Designing a minibinder against Arabidopsis RNA polymerase V subunit 5A

Our target was subunit 5A of DNA-directed RNA polymerase V from Arabidopsis thaliana. The site was a largely helical patch, with hydrophobic side chains bordered by basic and polar ones.

The target sequence was: MEVKGKETASVLCLSKYVDLSSEESHRYYLARRNGLQMLRDRGYEVSDEDINLSLHDFRTVYGERPDVDRLRISALHRSDSTKKVKIVFFGTSMVKVNAIRSVVADILSQETITGLILVLQNHVTNQALKAIELFSFKVEIFQITDLLVNITKHSLKPQHQVLNDEEKTTLLKKFSIEEKQLPRISKKDAIVRYYGLEKGQVVKVNYRGELTESHVAFRCVW

The starting binder, 79 residues long, was: MTLKEQLERLAFVEDVADYLEDEGGLTKKERNYAESFIDAGNFEGFIEQARVYYMAFMGKSSEDFLKDLERIAREVRAQ

Here is the predicted structure of the unmutated complex.
């Protein structure tokens, strides 16, 4: 200790700085990777190279304190090339109208989008929320903490399957029921948000209990 | 109003409320009340309430208020 005291203290100090930068870049890494997985699960084209990027390579490309503007993700829908979604990350500041104006103006100066996903680390103001509602494309808001894990990968959760329009129609006809007669699932539900489901969409839930019989439930987003 | 003008109005409302909070000591409750006029679609009501708070908290004239509003509006348009 005494022989290497100054050197040891210096190493610990540098380790602390690396750990702080490591926590920041690791958080963006997880959220970006899970965001890519989410887009792929929604049917968007996402490259294996991008989704499988290691933390080390992520830090090499984006740095230990990434510029959030460089973290943006764009993807076209695999079955509908007119559908383009963009994920935009924000830093730790409160999100105000001017931040929304700036980001959207930048995006629309270069491309047309049909969906926008905002990943926040702070509150969004009431006026910024109103601004978001003015756009012709769909806007979704996530807290970065919502994307630190992929909720669809937990083995203890029920399995979910989103029905397309044909499958929904078939279900309703098979049971001779109307949409409004289905049990509801909230737009705030984590699975509904993961798949970006709209009011009227139906999700099939497969419950598998060790102590109870397996069963299937259908829920309609409200 | 155009989309650009709608966004500018929302930014203006937010910047005026921020200014009153930062410089005039507007409380969260008072801010929410002033902004409730915007929720009701009443932009003129917001401006009038902001003027009342400005004069009461900062001890400045209605003319000074208009000058500050003009400055804030210019800043919003410049973005």
């Amino acid at each position: 200790m005494e022989v290497k005291g100054k050197e040891t203290a210096s190493v610990l100090c540098l380790s602390k700085y690396v750990d702080l930068s490591s926590e920041e870049s690791h958080r963006y890494y997880l959220a970006r990777r899970n965001g890519l997985q989410m887009l792929r699960d929604r049917g968007y084209e996402v490259s294996d190279e991008d989704i499988n990027l290691s933390l080390h390579d992520f830090r090499t490309v984006y740095g230990e304190r990434p510029d959030v503007d460089r973290l943006r993700i764009s993807a076209l829908h695999r079955s509908d090339s007119t559908k383009k979604v963009k994920i935009v990350f924000f830093g730790t500041s409160m999100v105000k109208v001017n931040a929304i104006r700036s980001v959207v103006a930048d995006i629309l100066s270069q491309e047309t989008i049909t969906g926008l996903i905002l990943v926040l680390q702070n509150h969004v103001t009431n006026q910024a929320l109103k601004a978001i509602e003015l756009f012709s494309f769909k806007v979704e808001i996530f807290q970065i903490t919502d994307l630190l894990v992929n909720i669809t990968k937990h083995s203890l959760k029920p399995q979910h399957q989103v029905l397309n329009d044909e499958e929904k129609t078939t279900l309703l006809k098979k049971f001779s029921i109307e949409e409004k007669q289905l049990p509801r699932i909230s737009k705030k539900d984590a699975i509904v948000r993961y798949y970006g489901l709209e009011k009227g969409q139906v999700v099939k839930v497969n419950y598998r209990g060790e102590l109870t019989e397996s069963h299937v439930a259908f829920r309609c987003v409200w | 109003m155009t989309l650009k003008e709608q966004l500018e109005r929302l930014a203006f409302v937010e910047d005026v409320a921020d200014y009153l909070e930062d410089e005039g000591g507007l409380t969260k409750k008072e801010r929410n009340y002033a902004e409730s006029f915007i929720d009701a679609g009443n932009f003129e009501g917001f401006i009038e309430q902001a003027r009342v708070y400005y004069m009461a908290f900062m001890g400045k004239s209605s003319e000074d208020f208009l000058k500050d509003l003009e400055r804030i509006a210019r800043e919003v348009r410049a973005q």

All the structures and binding effects I'll describe were computed, not measured in a laboratory.

The binder's first helix supplied most of the starting interface. Its L7, L10 and A11 covered the region around target V97, A131 and L134, while its E14 made hydrogen bonds and its D18 paired with target K96. From the second helix, I38 and D39 met target K130. Throughout, residues numbered up to 79 are the binder's, and higher ones are the target's. Each candidate was made from the best design so far, which I'll call the working design, and compared with it.

Upon Q6K, the complex was predicted to form less readily, though with some doubt. This first-helix position rested against target L134 as either glutamine or lysine, and binder D39 gained a hydrogen bond to target N126. Those contacts didn't explain a loss. The starting sequence remained the working design.

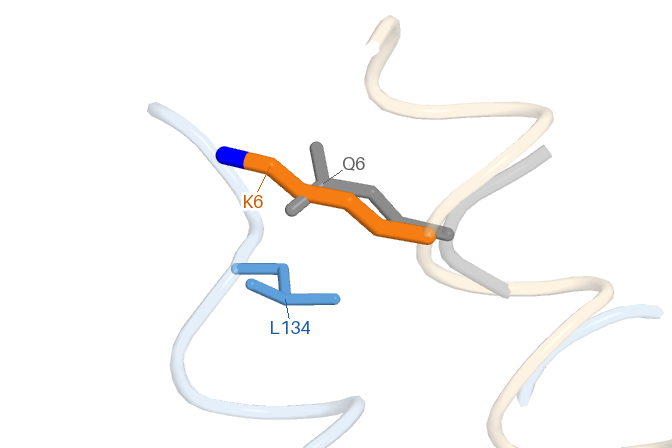
Q6K beside target L134, with the old side chain in gray, the new one in orange and target residues in blue. Only one of the repeated predictions is pictured each time, with dashes for its possible hydrogen bonds; only those that persist from model to model count as bonds in the text.

For the binder in complex with the target, L7I/L10A/Q79R was predicted to be a strongly affinity-reducing change. The two leucines had covered target V97, R101, K130, A131, L134 and F135, and the terminal Q79 had touched target N98. Afterwards the binder could not be placed reliably. Reshaping one leucine and truncating the other plausibly spoiled the hydrophobic fit, although the three mutations couldn't be separated.

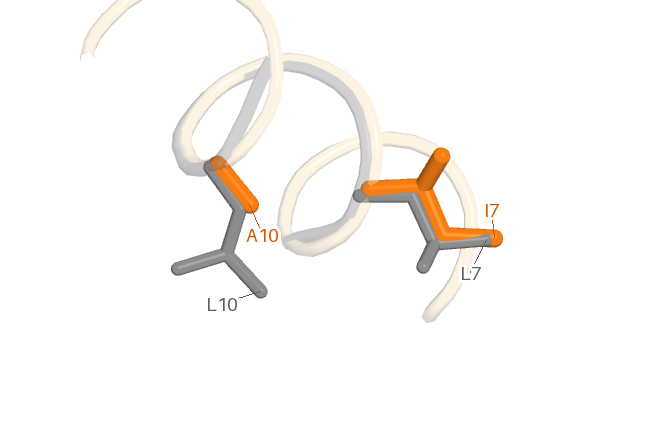
L7I and L10A, with the old binder superimposed on the new pose.

The binder bearing L10A/A11I/Y33H was modelled to engage the target far less tightly than the working design did. Alanine at 10 kept target V97 but no longer reached K130 or A131. The bulkier I11 added target N98, while position 33, in the second helix, made no lasting contact either way. Binder L7 also lost target A131 and L134, and the backbone of V76 lost its hydrogen bond to target R101. Moving bulk from one position to its neighbor may have unseated the helix.

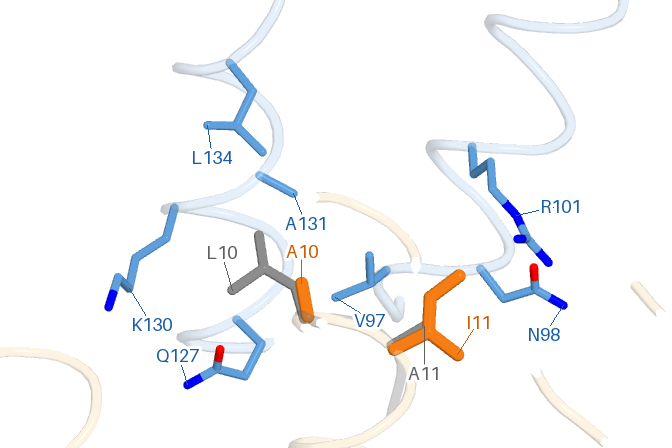
L10A and A11I among target V97, N98, R101, K130 and A131.

Here's my read on L10F: a loss in predicted affinity. The phenylalanine kept the leucine's contacts with target V97, K130 and A131, and added Q127 and L134. Touching more of the target therefore wasn't enough. I'd infer that a flat, rigid ring suited this space less well than leucine did.

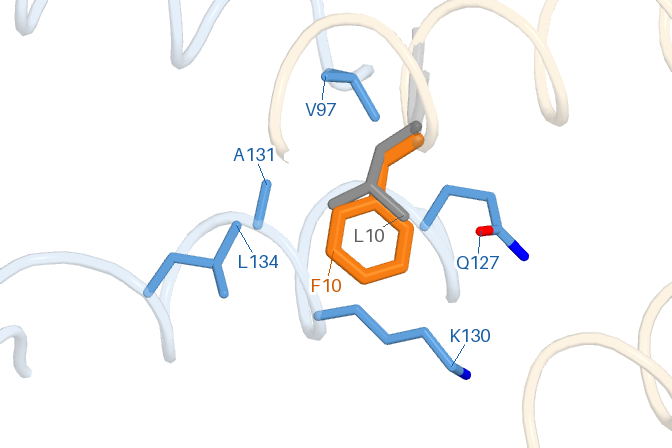
L10F with target V97, Q127, K130, A131 and L134.

With L10I/V13I/Y19F in place, predicted binding fell. All three sat in the first helix. I10 kept the leucine's partners and added target Q127, whereas I13 only grazed Q127, against which the valine had packed. Position 19 stayed out of the interface, and binder Q79 gained a hydrogen bond to target R101. Isoleucine branches close to the backbone and favors helices less than leucine, which might have mattered at 10, but the contacts gave no clear cause.

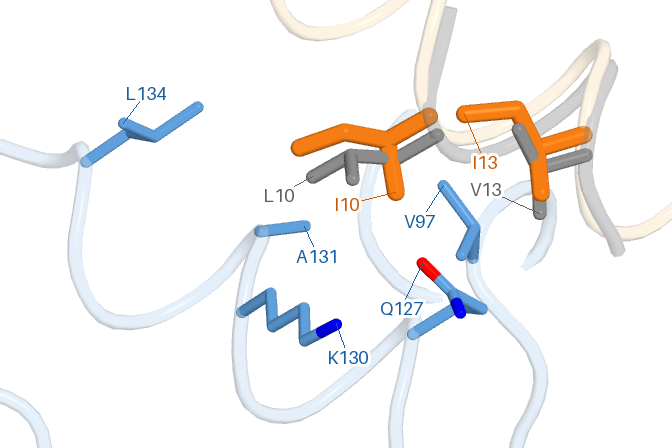
L10I and V13I near target V97, Q127, K130 and A131.

Given E8H/E14L/I38Y, the candidate was expected to fall far short of the working design in binding the target. No dependable bound arrangement emerged. Previously, E8 had brushed target R101, I38 had leaned on target K130, and E14 had hydrogen-bonded to target T125 and the backbone of V97. A leucine side chain cannot make those bonds, so E14L was a reasonable suspect, though it wasn't tested alone.

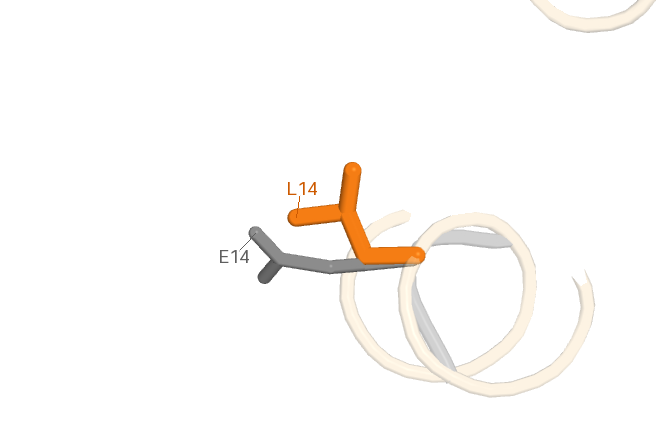
E14L, with the earlier binder overlaid on the new pose.

Upon Q6K/L66K, the complex was predicted to form more readily, and this candidate became the working design. K6 still lay against target L134, and binder L7 exchanged target F135 for V104. Position 66, in the fourth helix, had no stable target contact before or after. Since Q6K alone had probably hurt, the benefit seemed to come from L66K or from the pairing, perhaps through an indirect effect on how the helices sat together.

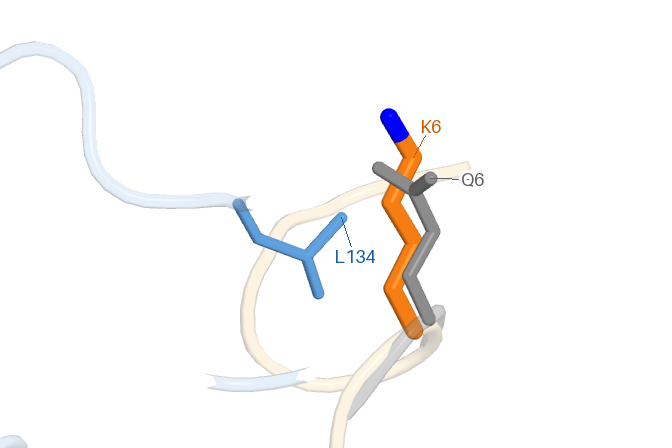
Q6K next to target L134.

For the binder in complex with the target, V13I/A17L/A34L was computed to be an affinity-enhancing change, and all three mutations were carried forward. This time I13 packed against target Q127, as valine had. One helical turn along, L17 just reached Q127, where alanine had made no regular contact. Position 34, in the second helix, remained off the interface. The larger hydrophobic side chains may have improved the binder's own packing, but none could be credited individually.

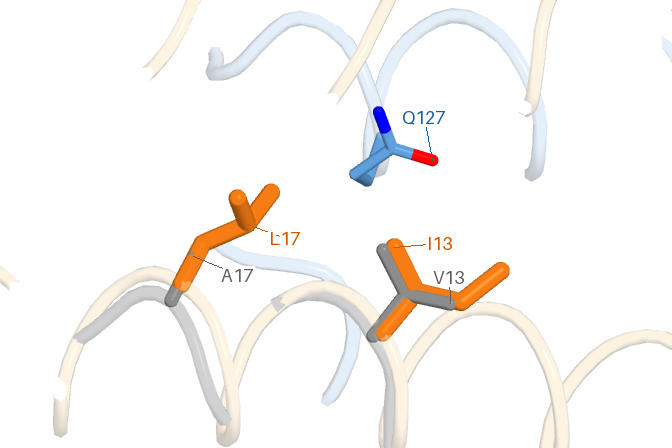
V13I and A17L alongside target Q127.

The binder bearing L7I/D39N/A73V was predicted to engage the target less tightly than the working design did. I7 retained target R101 and A131 but gave up V104 and L134, and binder A11 lost R101. At 39, the salt bridge to target K130 became a hydrogen bond from a neutral amide. Position 73, in the fourth helix, had no steady partner on the target in either form. Both thinner hydrophobic coverage and the missing charge pair could have contributed.

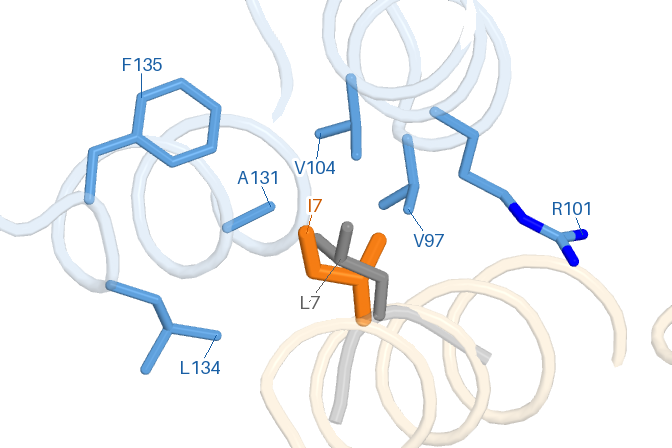
L7I with target R101, V104, A131 and L134.

My read on I13S/D39Q/Q79N was a large loss in predicted affinity. The small serine let go of target Q127. Q39 traded the salt bridge for hydrogen bonds, one to the backbone of target N126 and one from its own backbone to K130. N79 kept the hydrogen bond that Q79 by then made to target N98, but lost its packing against R101. Binder A11 and I38 also lost R101 and K130, respectively, while E35 gained a hydrogen bond to Q127. Apparently the new polar contacts did not repay the lost packing and charge pairing.

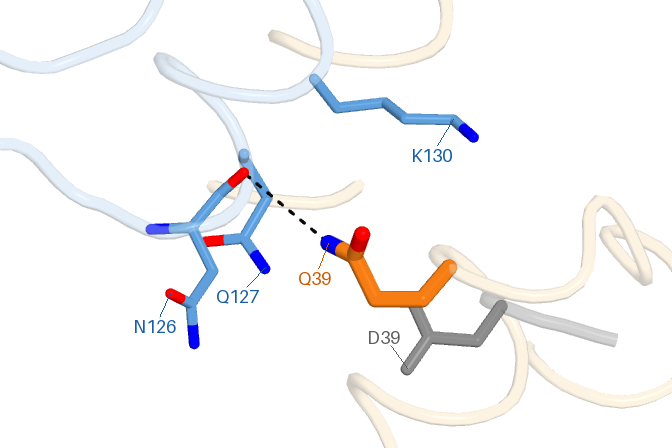
D39Q near target N126, Q127 and K130.

With E14N in place, predicted binding fell steeply, and the binder had no well-defined position on the target. The glutamate had nestled among target K96, V97, T125 and Q127, hydrogen-bonding to T125 and the V97 backbone. Asparagine is polar too, but shorter and uncharged. This single mutation suggested that the site needed glutamate's reach, its charge or both, consistent with the earlier candidate containing E14L.

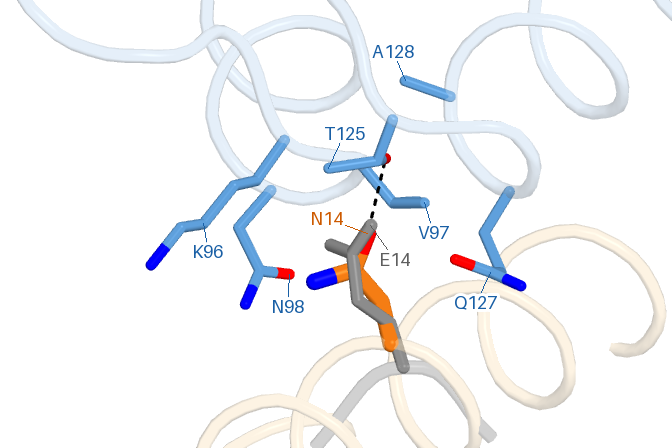
E14N among target K96, V97, T125 and Q127.

Given E8Y/A11V/Q79Y, the candidate was expected to bind far more weakly than the working design. Y8 packed against target R101, which glutamate had only skimmed, but V11 lost R101 and touched V97 and N98. Y79 gave up the hydrogen bond to N98. Binder V76 also lost its backbone bond to R101, and L7 shifted from target V104 to F135. As with A11I, a branched residue at 11 might have crowded the interface, though both came with other mutations.

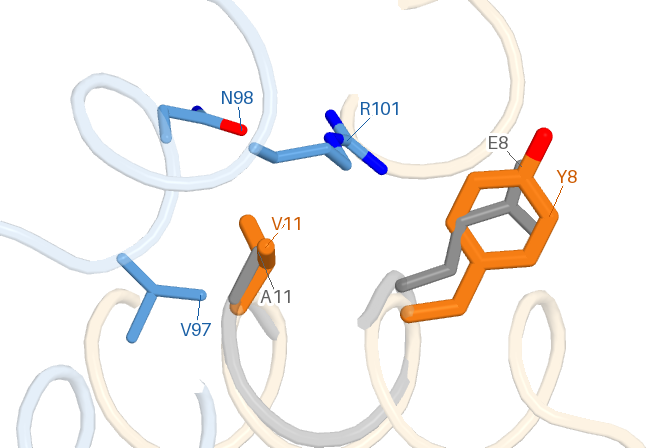
A11V and E8Y with target V97, N98 and R101.

Upon L7W/D39E, the complex was predicted to form much less readily, and its geometry became uncertain. L7 had fitted among target R101, V104, A131 and L134, where tryptophan may have been too large. Glutamate preserved the charge at 39, but its extra length could also have disturbed the pairing with target K130.

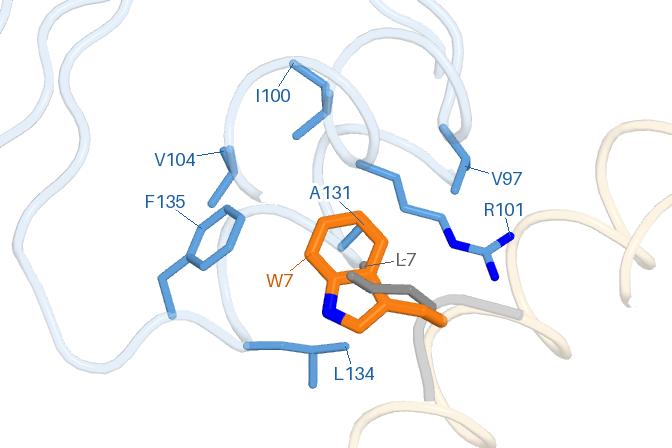
L7W among target V97, R101, V104, A131, L134 and F135.

For the binder in complex with the target, I13V was modelled as a roughly affinity-neutral change. Valine packed against target Q127 just as isoleucine had, although binder L7 lost contact with target R101. The extra carbon thus seemed to matter little, hinting that the earlier gain owed more to A17L, A34L or both. The working design kept I13.

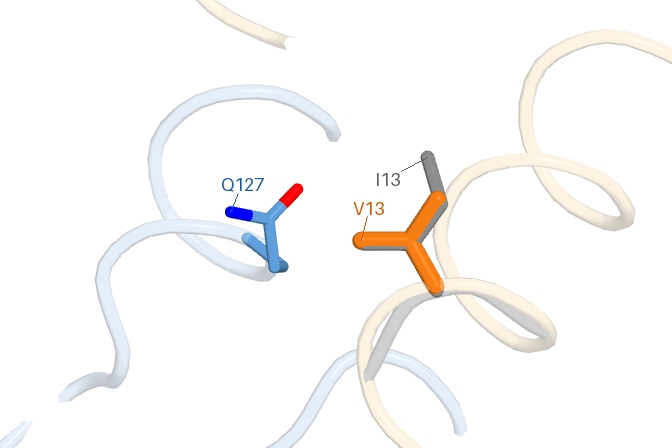
I13V beside target Q127.

The binder bearing D18R/D39W was predicted to engage the target far less tightly than the working design did, with no trustworthy placement. The aspartates had formed salt bridges with target K96 and K130, respectively. Both were removed at once, and a positive arginine near one lysine and a bulky tryptophan near the other plausibly added to the cost.

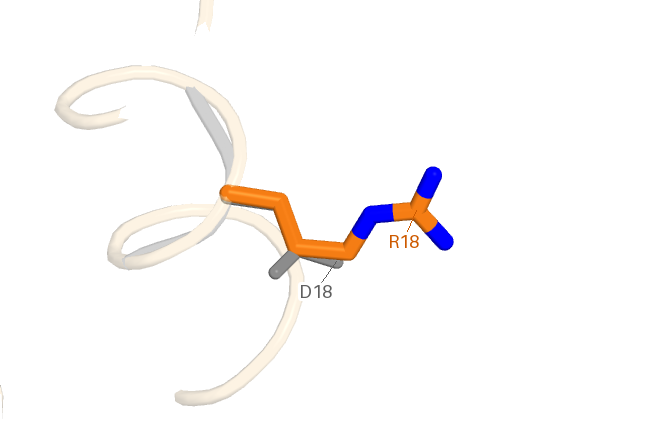
D18R, with the previous binder aligned to the new pose.

My read on F57K was a gain in predicted affinity, and the mutation was kept. Neither phenylalanine nor lysine at this third-helix position made a sustained contact with the target, so the interface didn't explain the result. Lysine may simply have suited that part of the binder better.

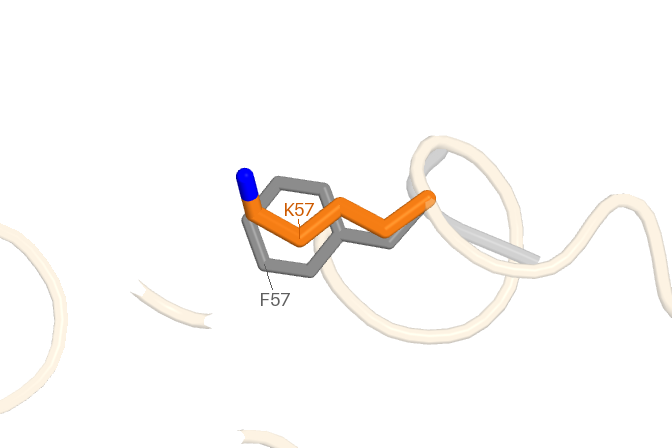
F57K in the binder.

That candidate was the best overall. It carried Q6K/V13I/A17L/A34L/F57K/L66K and was predicted to bind far better than the starting design.

Its sequence was: MTLKEKLERLAFIEDVLDYLEDEGGLTKKERNYLESFIDAGNFEGFIEQARVYYMAKMGKSSEDFKKDLERIAREVRAQ

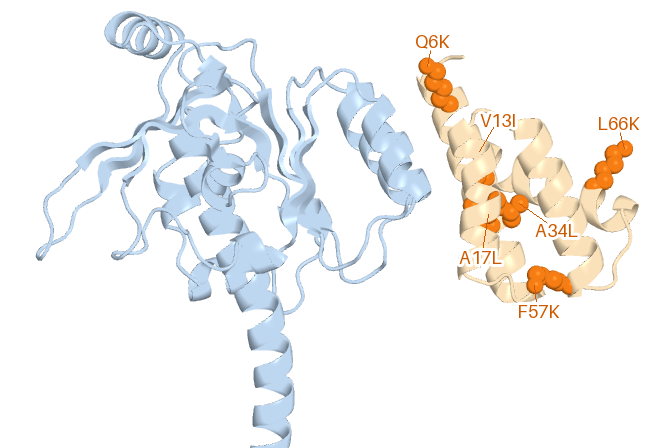
The whole final complex, with the target in pale blue, the binder in pale orange and side chains that differ from the start as orange spheres.

So what did this target want? The predictions favored a helix presenting leucines at 7 and 10 and a small alanine at 11 to target V97, V104, A131 and L134. They favored glutamate at 14, bonding to target T125 and the V97 backbone, and aspartates at 18 and 39 opposite target K96 and K130. Valine or isoleucine served at 13. In the final model, binder E8, Q79 and the V76 backbone also made polar contacts with target R101. The gains came from candidates that left the central contacts in place and included changes outside the interface.

The clearest things to avoid, according to the predictions, were phenylalanine at 10 and asparagine at 14, each tested alone. Combined mutations also argued against reshaping L7, shrinking L10, enlarging A11 or replacing the aspartates that faced the target's lysines.